Student: The target is an HTH luxR-type domain-containing protein from Cyanobacteriota, possibly just one domain of it: MSTVGTPYLLVILEDRYQSTQNLAIAEVDKYRLTRREAEVWLLRRANYSRKDIAAELCISLDTVKKHLKNIHAKQEMTLYME

The starting antibody Fv, with its heavy chain (HC) and light chain (LC) each numbered sequentially, is: VH: QVQLQESGPGLVKPSETLSLTCTVSGGSISSSFSNWGWIRQPPGKGLEWIGSIYASGSTYYNPSLKSRVTISVDTSKNQFSLKMNSMTAADTAVYYCARLITLLDVIYGYDGPDNSDYWGQGTLVTVSS VL: QSALTQPPSVSGAPGQRVAISCTGSSANMGGNNPVHWYQQLPRTAPKLLIYGGNKRASGVPDRFSGSQSGTSASLVITGLQPEDEADYFCQSRVGSSSIYVFGTGTKVTVL

Predicted starting complex, target first:
Amino acid sequence: MSTVGTPYLLVILEDRYQSTQNLAIAEVDKYRLTRREAEVWLLRRANYSRKDIAAELCISLDTVKKHLKNIHAKQEMTLYME
Amino acid sequence: QVQLQESGPGLVKPSETLSLTCTVSGGSISSSFSNWGWIRQPPGKGLEWIGSIYASGSTYYNPSLKSRVTISVDTSKNQFSLKMNSMTAADTAVYYCARLITLLDVIYGYDGPDNSDYWGQGTLVTVSS
Amino acid sequence: QSALTQPPSVSGAPGQRVAISCTGSSANMGGNNPVHWYQQLPRTAPKLLIYGGNKRASGVPDRFSGSQSGTSASLVITGLQPEDEADYFCQSRVGSSSIYVFGTGTKVTVL
């Protein structure tokens, strides 16, 4: 599934797709996360540690931290513009 | 189509080490975000996860078994392996290798069992007493 | 770590509906970790049936459905058929430690 396809998976109507998992998926679209940021965020919301995210995505811990920083910045921008 | 096959001895003496190998065919063991796991099932009982290795090389183990289990990968042979020390009669079980579902598989849409066997057929290991 | 709890057995006549519960905790299902369901026919390896709580694996008939909420999950089989007689296992992950846990297993008997 392409990066363009990731937001489509996240526009699943809320109701029937596990309430907590549906919230995390909706956040990816709401904050306009990139494909990699979405992967990091969804793992984080499933209570993966930063080290475990790095292991599963096969990237460095520093890269995970950079993605989380970018995600948080996007979250702050979205809240400001609401 | 990905297929997994266990190989190794079917009989192990008490206190000795079990060594099993899983050969992956029809796909690469190094594929991203794949979880390569070992699971066992004593006769007539349920499934117990032993441990996993990720493509990154990171390993995770069942805490109850962690002290005597090692999982490794050999990318040149497209294989991953299980070693379990200090075997006892309680370790008699069918041992499976598998590609276990990750959260990323859920996100990207897992293409399920009609494409492949994500579990091996299993191999019975008996610990003689 | 504790196994996920399932009833030991359920039964139904052909055409009937059966449901299998799977109970976990805040450490696994209650912590955004989806449940997966496996079907195990006699003397065969487990086969993925439902993943991500409610998604059918490819080739799985519509009569199988799953749901997950809080610390619980359910697998429902409608229109029960003789070939559905098997063991069913749920499985999830403990997020804080990356430990995989299976349910205790449920034998479905078709009467």

Tutor: All the structures and binding effects here are computed by a model, not measured.

Student: What happens with HC L103K and LC N33G together?

Tutor: The pair is computed to be unfavorable. In the parent, here the starting design, L103 in CDR-H3 packs against target L43, and N33 in CDR-L1 hydrogen-bonds to the backbone of target A46. Lysine brings charge to a hydrophobic contact and glycine removes a side chain, but the variant has no reliable pose, and neither can be blamed alone.

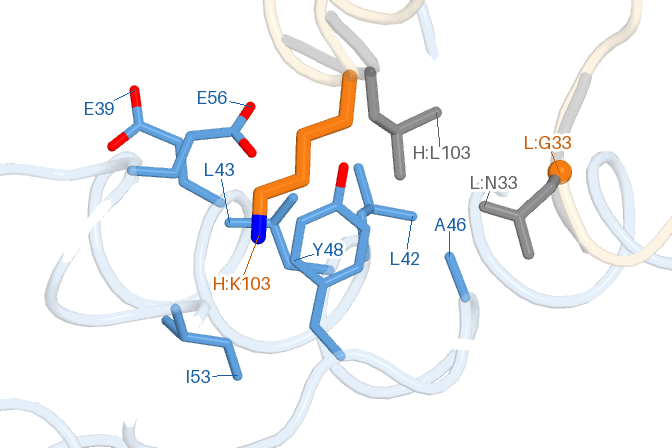
HC L103K and LC N33G overlaid on the parent's pose near target L43 and A46, with old side chains gray, new ones orange and target residues blue. Dashes in these pictures mark polar contacts in a single prediction; only those that persist from model to model count as bonds in the text.

Student: How about HC Y108T with LC P34Q?

Tutor: That is a predicted loss. Y108 in CDR-H3 hydrogen-bonds to target R35 and E39 and packs against E39, while P34 in CDR-L1 only grazes target Q21. Threonine may be too short to replace tyrosine, though the variant's pose is uncertain and the effects are inseparable.

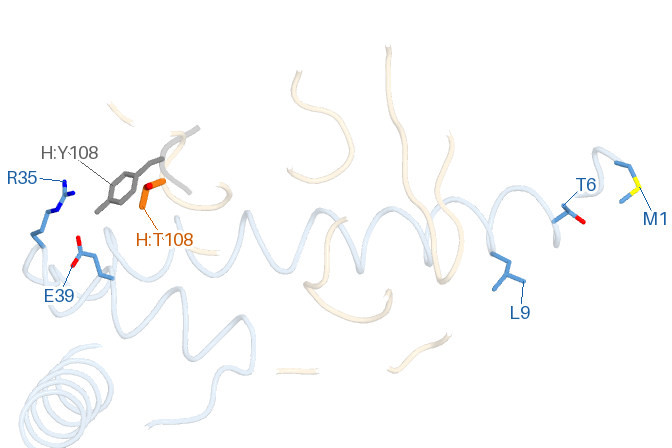
HC Y108T with target R35 and E39.

Student: And LC G31A?

Tutor: The calculation is essentially indifferent. This CDR-L1 glycine brushes target R45, A46 and N47, and alanine brushes T20 instead. Trading such faint contacts seems to matter little, and the parent stays.

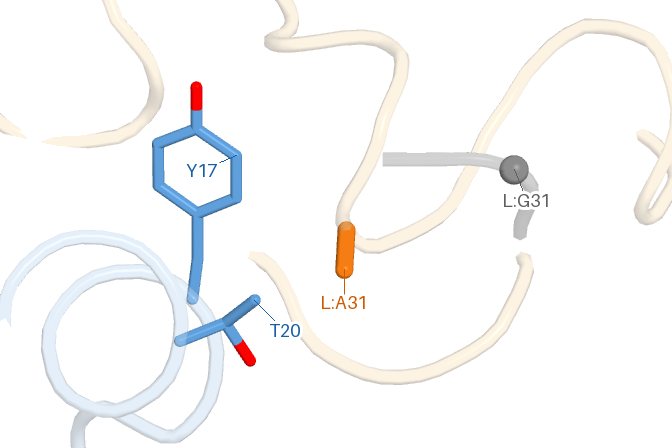
LC G31A near target Y17 and T20, with the parent overlaid on the variant's pose.

Student: What does LC S96F do?

Tutor: It is disfavored by the calculation. S96 in CDR-L3 makes only glancing contact with N47 in a target loop. A bulky hydrophobic ring may fit poorly there, but the model cannot place the variant confidently.

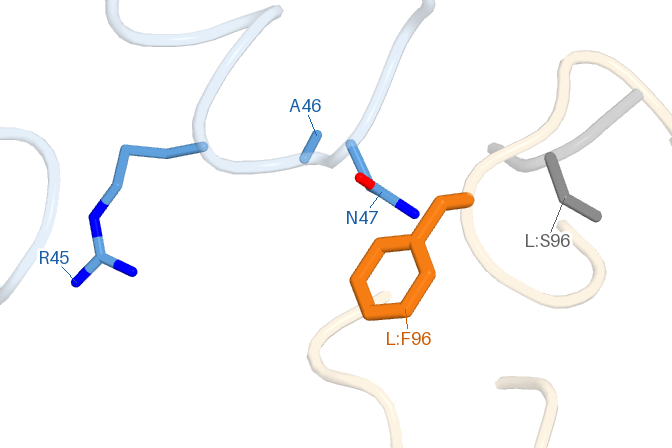
LC S96F with target R45, A46 and N47.

Student: What about LC N32G?

Tutor: It is computed to be about neutral, so the parent stays. N32 in CDR-L1 hydrogen-bonds to target T20 and the R45 backbone, and packs against both residues and A46. Glycine keeps only a faint touch on A46. The contacts don't explain why losing so much costs so little.

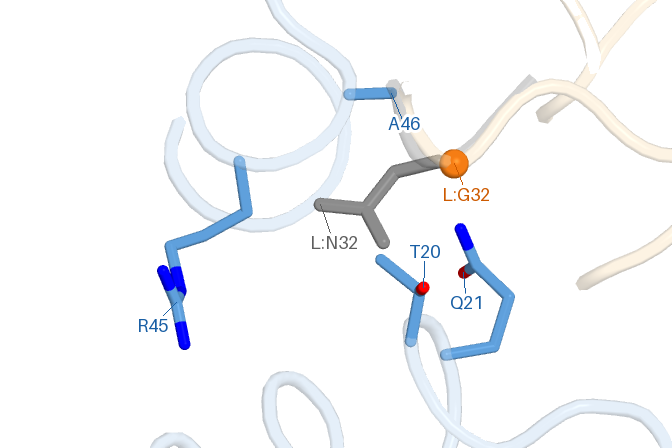
LC N32G with target T20, R45 and A46.

Student: Suppose we combine HC L103V and LC G52A.

Tutor: The calculation disfavors that combination. Valine shortens the side chain resting on target L43. Alanine adds a methyl in CDR-L2, where the G52 backbone hydrogen-bonds to target Q18. Either could disturb the fit, and no dependable pose emerges.

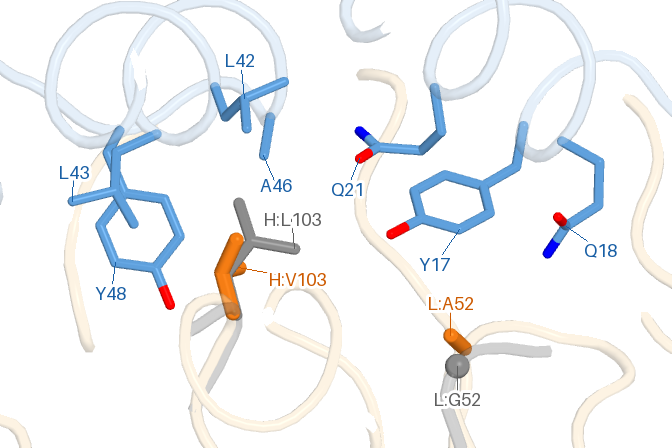
HC L103V and LC G52A with target Y17, Q18 and L43.

Student: And HC L103K with LC G52P?

Tutor: This is computed to be unfavorable, with no trustworthy pose. Lysine again puts charge where leucine meets target L43, while proline restricts the backbone that bonds to target Q18 and removes its amide hydrogen. Their separate effects are unknown.

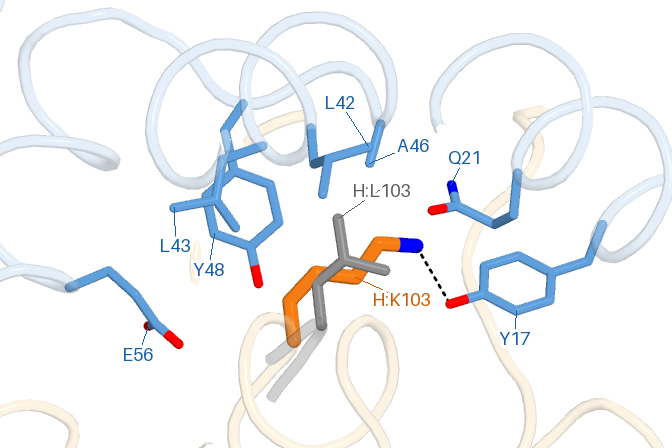
HC L103K with target L43, A46 and Y48.

Student: How does LC N33Q fare?

Tutor: It gives a predicted gain and becomes the parent. Glutamine keeps asparagine's hydrogen bond to the target A46 backbone. Elsewhere, the LC G31 backbone gains a bond to target N47, and framework residue LC Q68 packs against target Y17. The longer amide may preserve its bond while letting the light chain settle more closely.

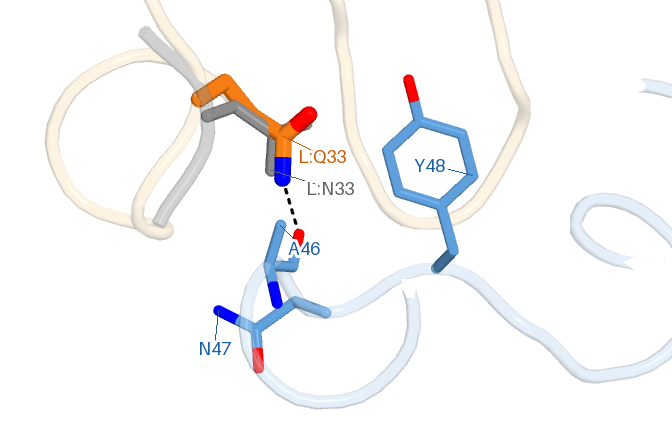
LC N33Q with target A46, N47 and Y48.

Student: What about HC L103Q with LC G95S?

Tutor: The calculation favors the pair, and both carry forward. Q103 retains leucine's packing, which in this parent covers target L43, A46 and Y48. It adds hydrogen bonds to target Y17 and Q21 and, through its backbone, to E56. HC Y54 also gains packing on target A55.

In CDR-L3, G95 skims target N47 and D52, and serine skims only N47. Glutamine plausibly suits a site mixing hydrophobic and polar groups, but its contribution is not isolated.

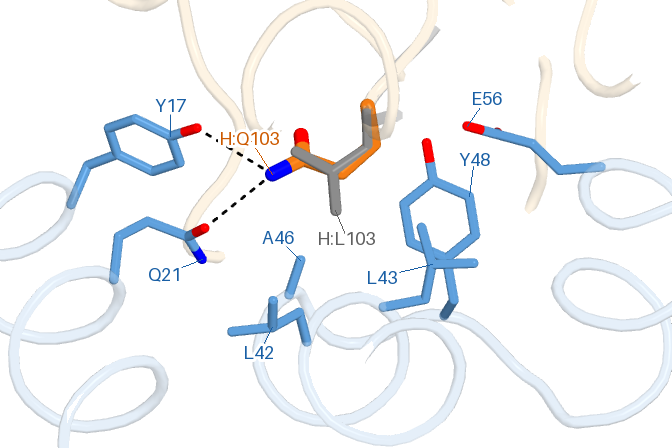
HC L103Q with target Y17, Q21, L43, A46, Y48 and E56.

Student: And LC N54H with LC S98Q?

Tutor: The result is a predicted loss, although both residues make more contact. H54 in CDR-L2 packs against target Q18, which asparagine only grazes. Q98 in CDR-L3 turns serine's faint contacts with target Y48 and D52 into packing and hydrogen-bonds to E56. However, LC G52 loses its backbone bond to Q18, which might outweigh those additions.

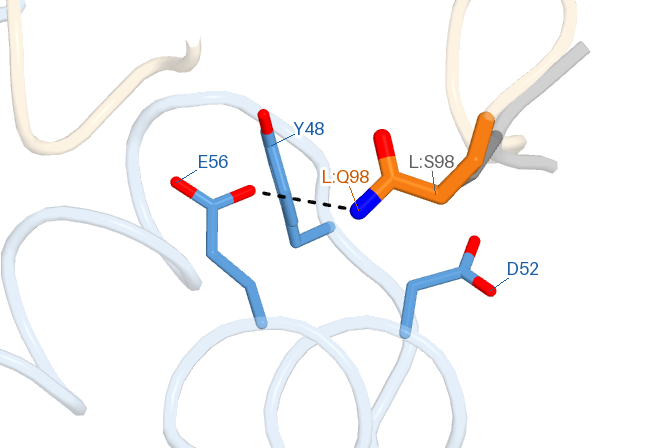
LC S98Q with target Y48, D52 and E56.

Student: What follows from HC F33Y with LC P34A?

Tutor: They are computed to be favorable and join the parent. In CDR-H1, F33 packs against target E56 and shares a backbone hydrogen bond with it, whereas Y33 packs against L57 instead. A34 keeps proline's packing on target Y17.

LC Q68 gains a backbone bond to target D15, and LC S69 packs against R16. Meanwhile, HC Q103 loses its bond to Y17, and LC N32 its packing on T20. Replacing proline may relax CDR-L1, but either substitution could drive the gain.

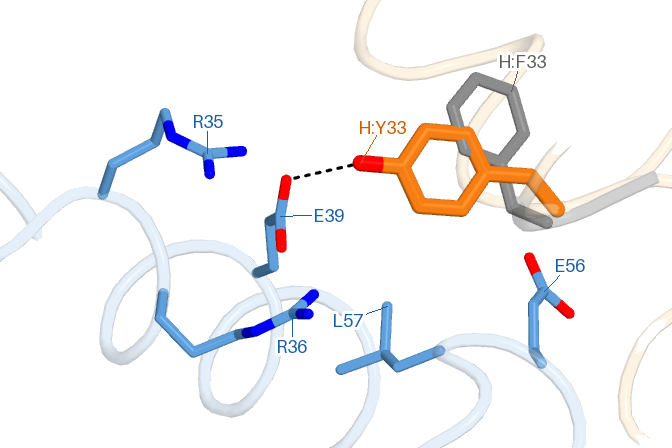
HC F33Y with target E56 and L57.

Student: What about HC L104R?

Tutor: That brings a large predicted loss. L104 in CDR-H3 packs against target E39, L43, E56 and L57. Arginine keeps the backbone bond to E56 and forms a salt bridge with E39, but gives up that packing. HC S58 also loses its packing on target A55, and LC S69 on R16. Despite the nearby acids, this site appears to need hydrophobic filling more than a charge partner.

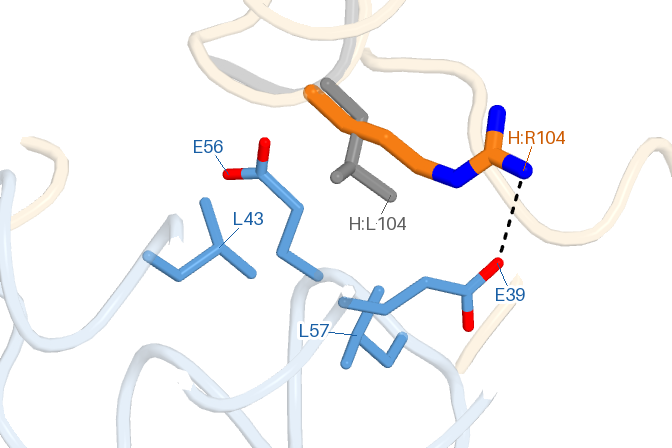
HC L104R with target E39, L43, E56 and L57.

Student: How do HC Y54E and HC T102L do together?

Tutor: They are strongly disfavored by the calculation. Y54 in CDR-H2 packs against target A55 and E56, and T102 in CDR-H3 also rests on E56. Glutamate could repel that acid and leucine could crowd it, but without a credible pose both remain guesses.

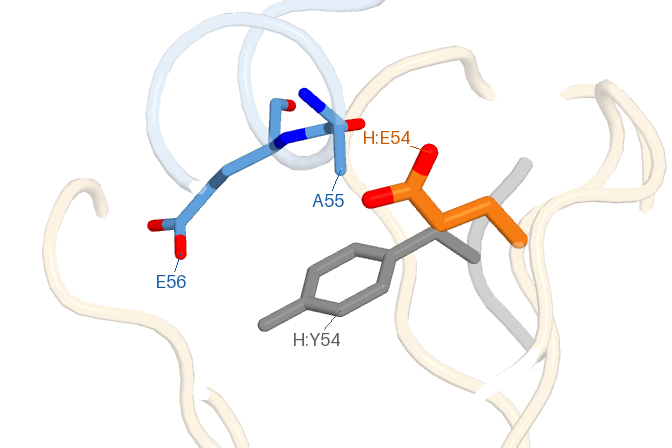
HC Y54E overlaid on the parent's pose, with target A55 and E56.

Student: And LC G52V by itself?

Tutor: It is computed to be highly unfavorable. Valine keeps the backbone bond to target Q18 and adds packing on Y17, yet HC Y54 and S58 both lose their packing on target A55. The added bulk may shift the whole antibody. The alanine and proline variants are consistent with a preference for glycine, though each includes another substitution.

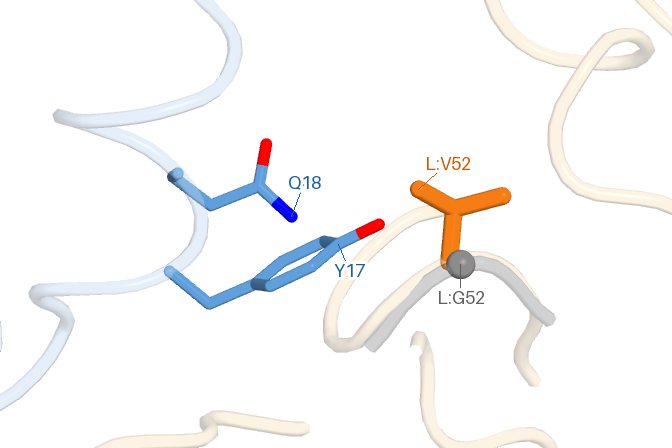
LC G52V with target Y17 and Q18.

Student: What does HC Y60W give?

Tutor: A predicted loss. Y60 in CDR-H2 hydrogen-bonds to target D52 and packs against D52 and A55. Tryptophan packs against K51 and D52 without that bond, and HC S58 loses its packing on A55. HC Y33 gains packing on target E56, and the LC S96 and S97 backbones bond to N47 and D52 respectively, but these apparently fail to compensate. Tyrosine's hydroxyl probably suits the aspartate better.

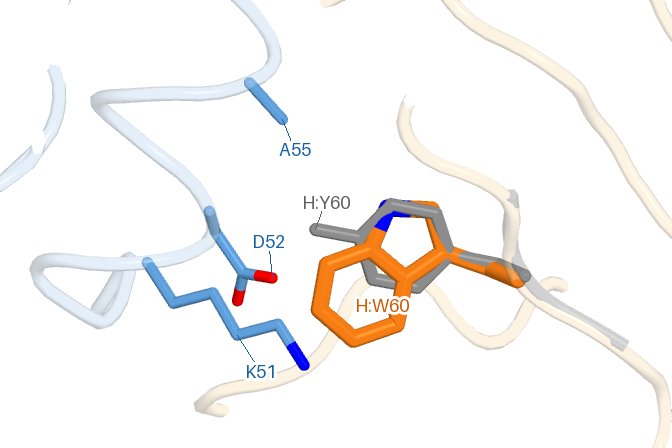
HC Y60W with target K51, D52 and A55.

Student: And HC T102Y?

Tutor: The calculation disfavors it heavily. Threonine packs against target E56, and the tyrosine variant cannot be placed with confidence. Taken with the leucine variant, this suggests little room for a larger side chain.

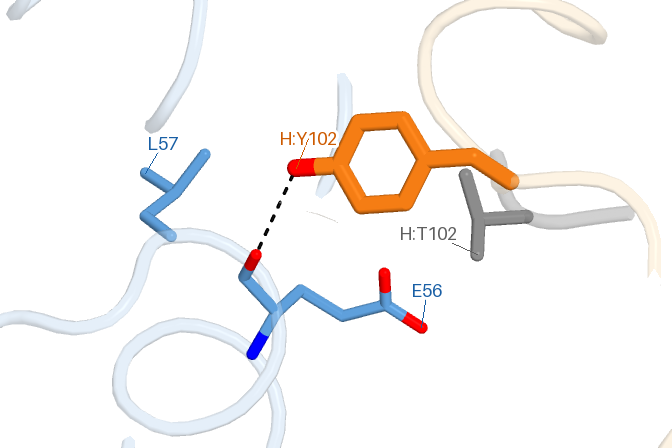
HC T102Y with target E56 and L57.

Student: Which design comes out best overall?

Tutor: The one carrying HC F33Y and L103Q with LC N33Q, P34A and G95S. Its modelled interface is confident, and it shows a large predicted gain over the start: VH: QVQLQESGPGLVKPSETLSLTCTVSGGSISSSYSNWGWIRQPPGKGLEWIGSIYASGSTYYNPSLKSRVTISVDTSKNQFSLKMNSMTAADTAVYYCARLITQLDVIYGYDGPDNSDYWGQGTLVTVSS VL: QSALTQPPSVSGAPGQRVAISCTGSSANMGGNQAVHWYQQLPRTAPKLLIYGGNKRASGVPDRFSGSQSGTSASLVITGLQPEDEADYFCQSRVSSSSIYVFGTGTKVTVL

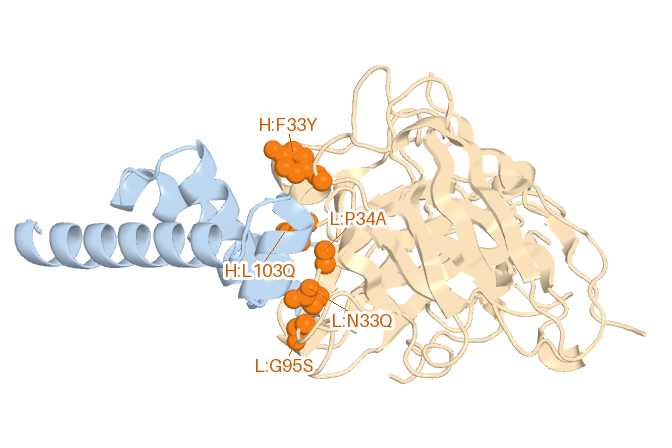
The final complex, with the target pale blue, the binder pale orange and the side chains that differ from the start as orange spheres.

Student: So what does this target want from a binder?

Tutor: The predictions favor CDR-H3 packing against the target's helices, with hydrophobic HC L104 on L43 and L57, I107 on L42, and compact T102 on E56. Neutral, polar HC Q103 is accommodated against L43, A46 and Y48, although its side-chain hydrogen bonds are absent from the final model. Tyrosines appear well suited to the acids, with HC Y60 bonding to D52, Y108 bonding to E39, and Y54 packing against A55 and E56.

On the light chain, they favor glutamine at LC 33, bonding to the target A46 backbone, and glycine at LC 52 beside Q18. LC R93 pairs with target D52 and framework Q68 rests on Y17, though neither is tested by substitution. LC 31 and 32 seem more forgiving.

The predictions argue against bulk at HC 102, LC 52 and LC 96, tryptophan at HC 60, and arginine at HC 104. Lysine at HC 103 and glutamate at HC 54 are also suspect, though they appear only in pairs. Above all, they caution against gaining a salt bridge or local contact at the expense of packing across the interface.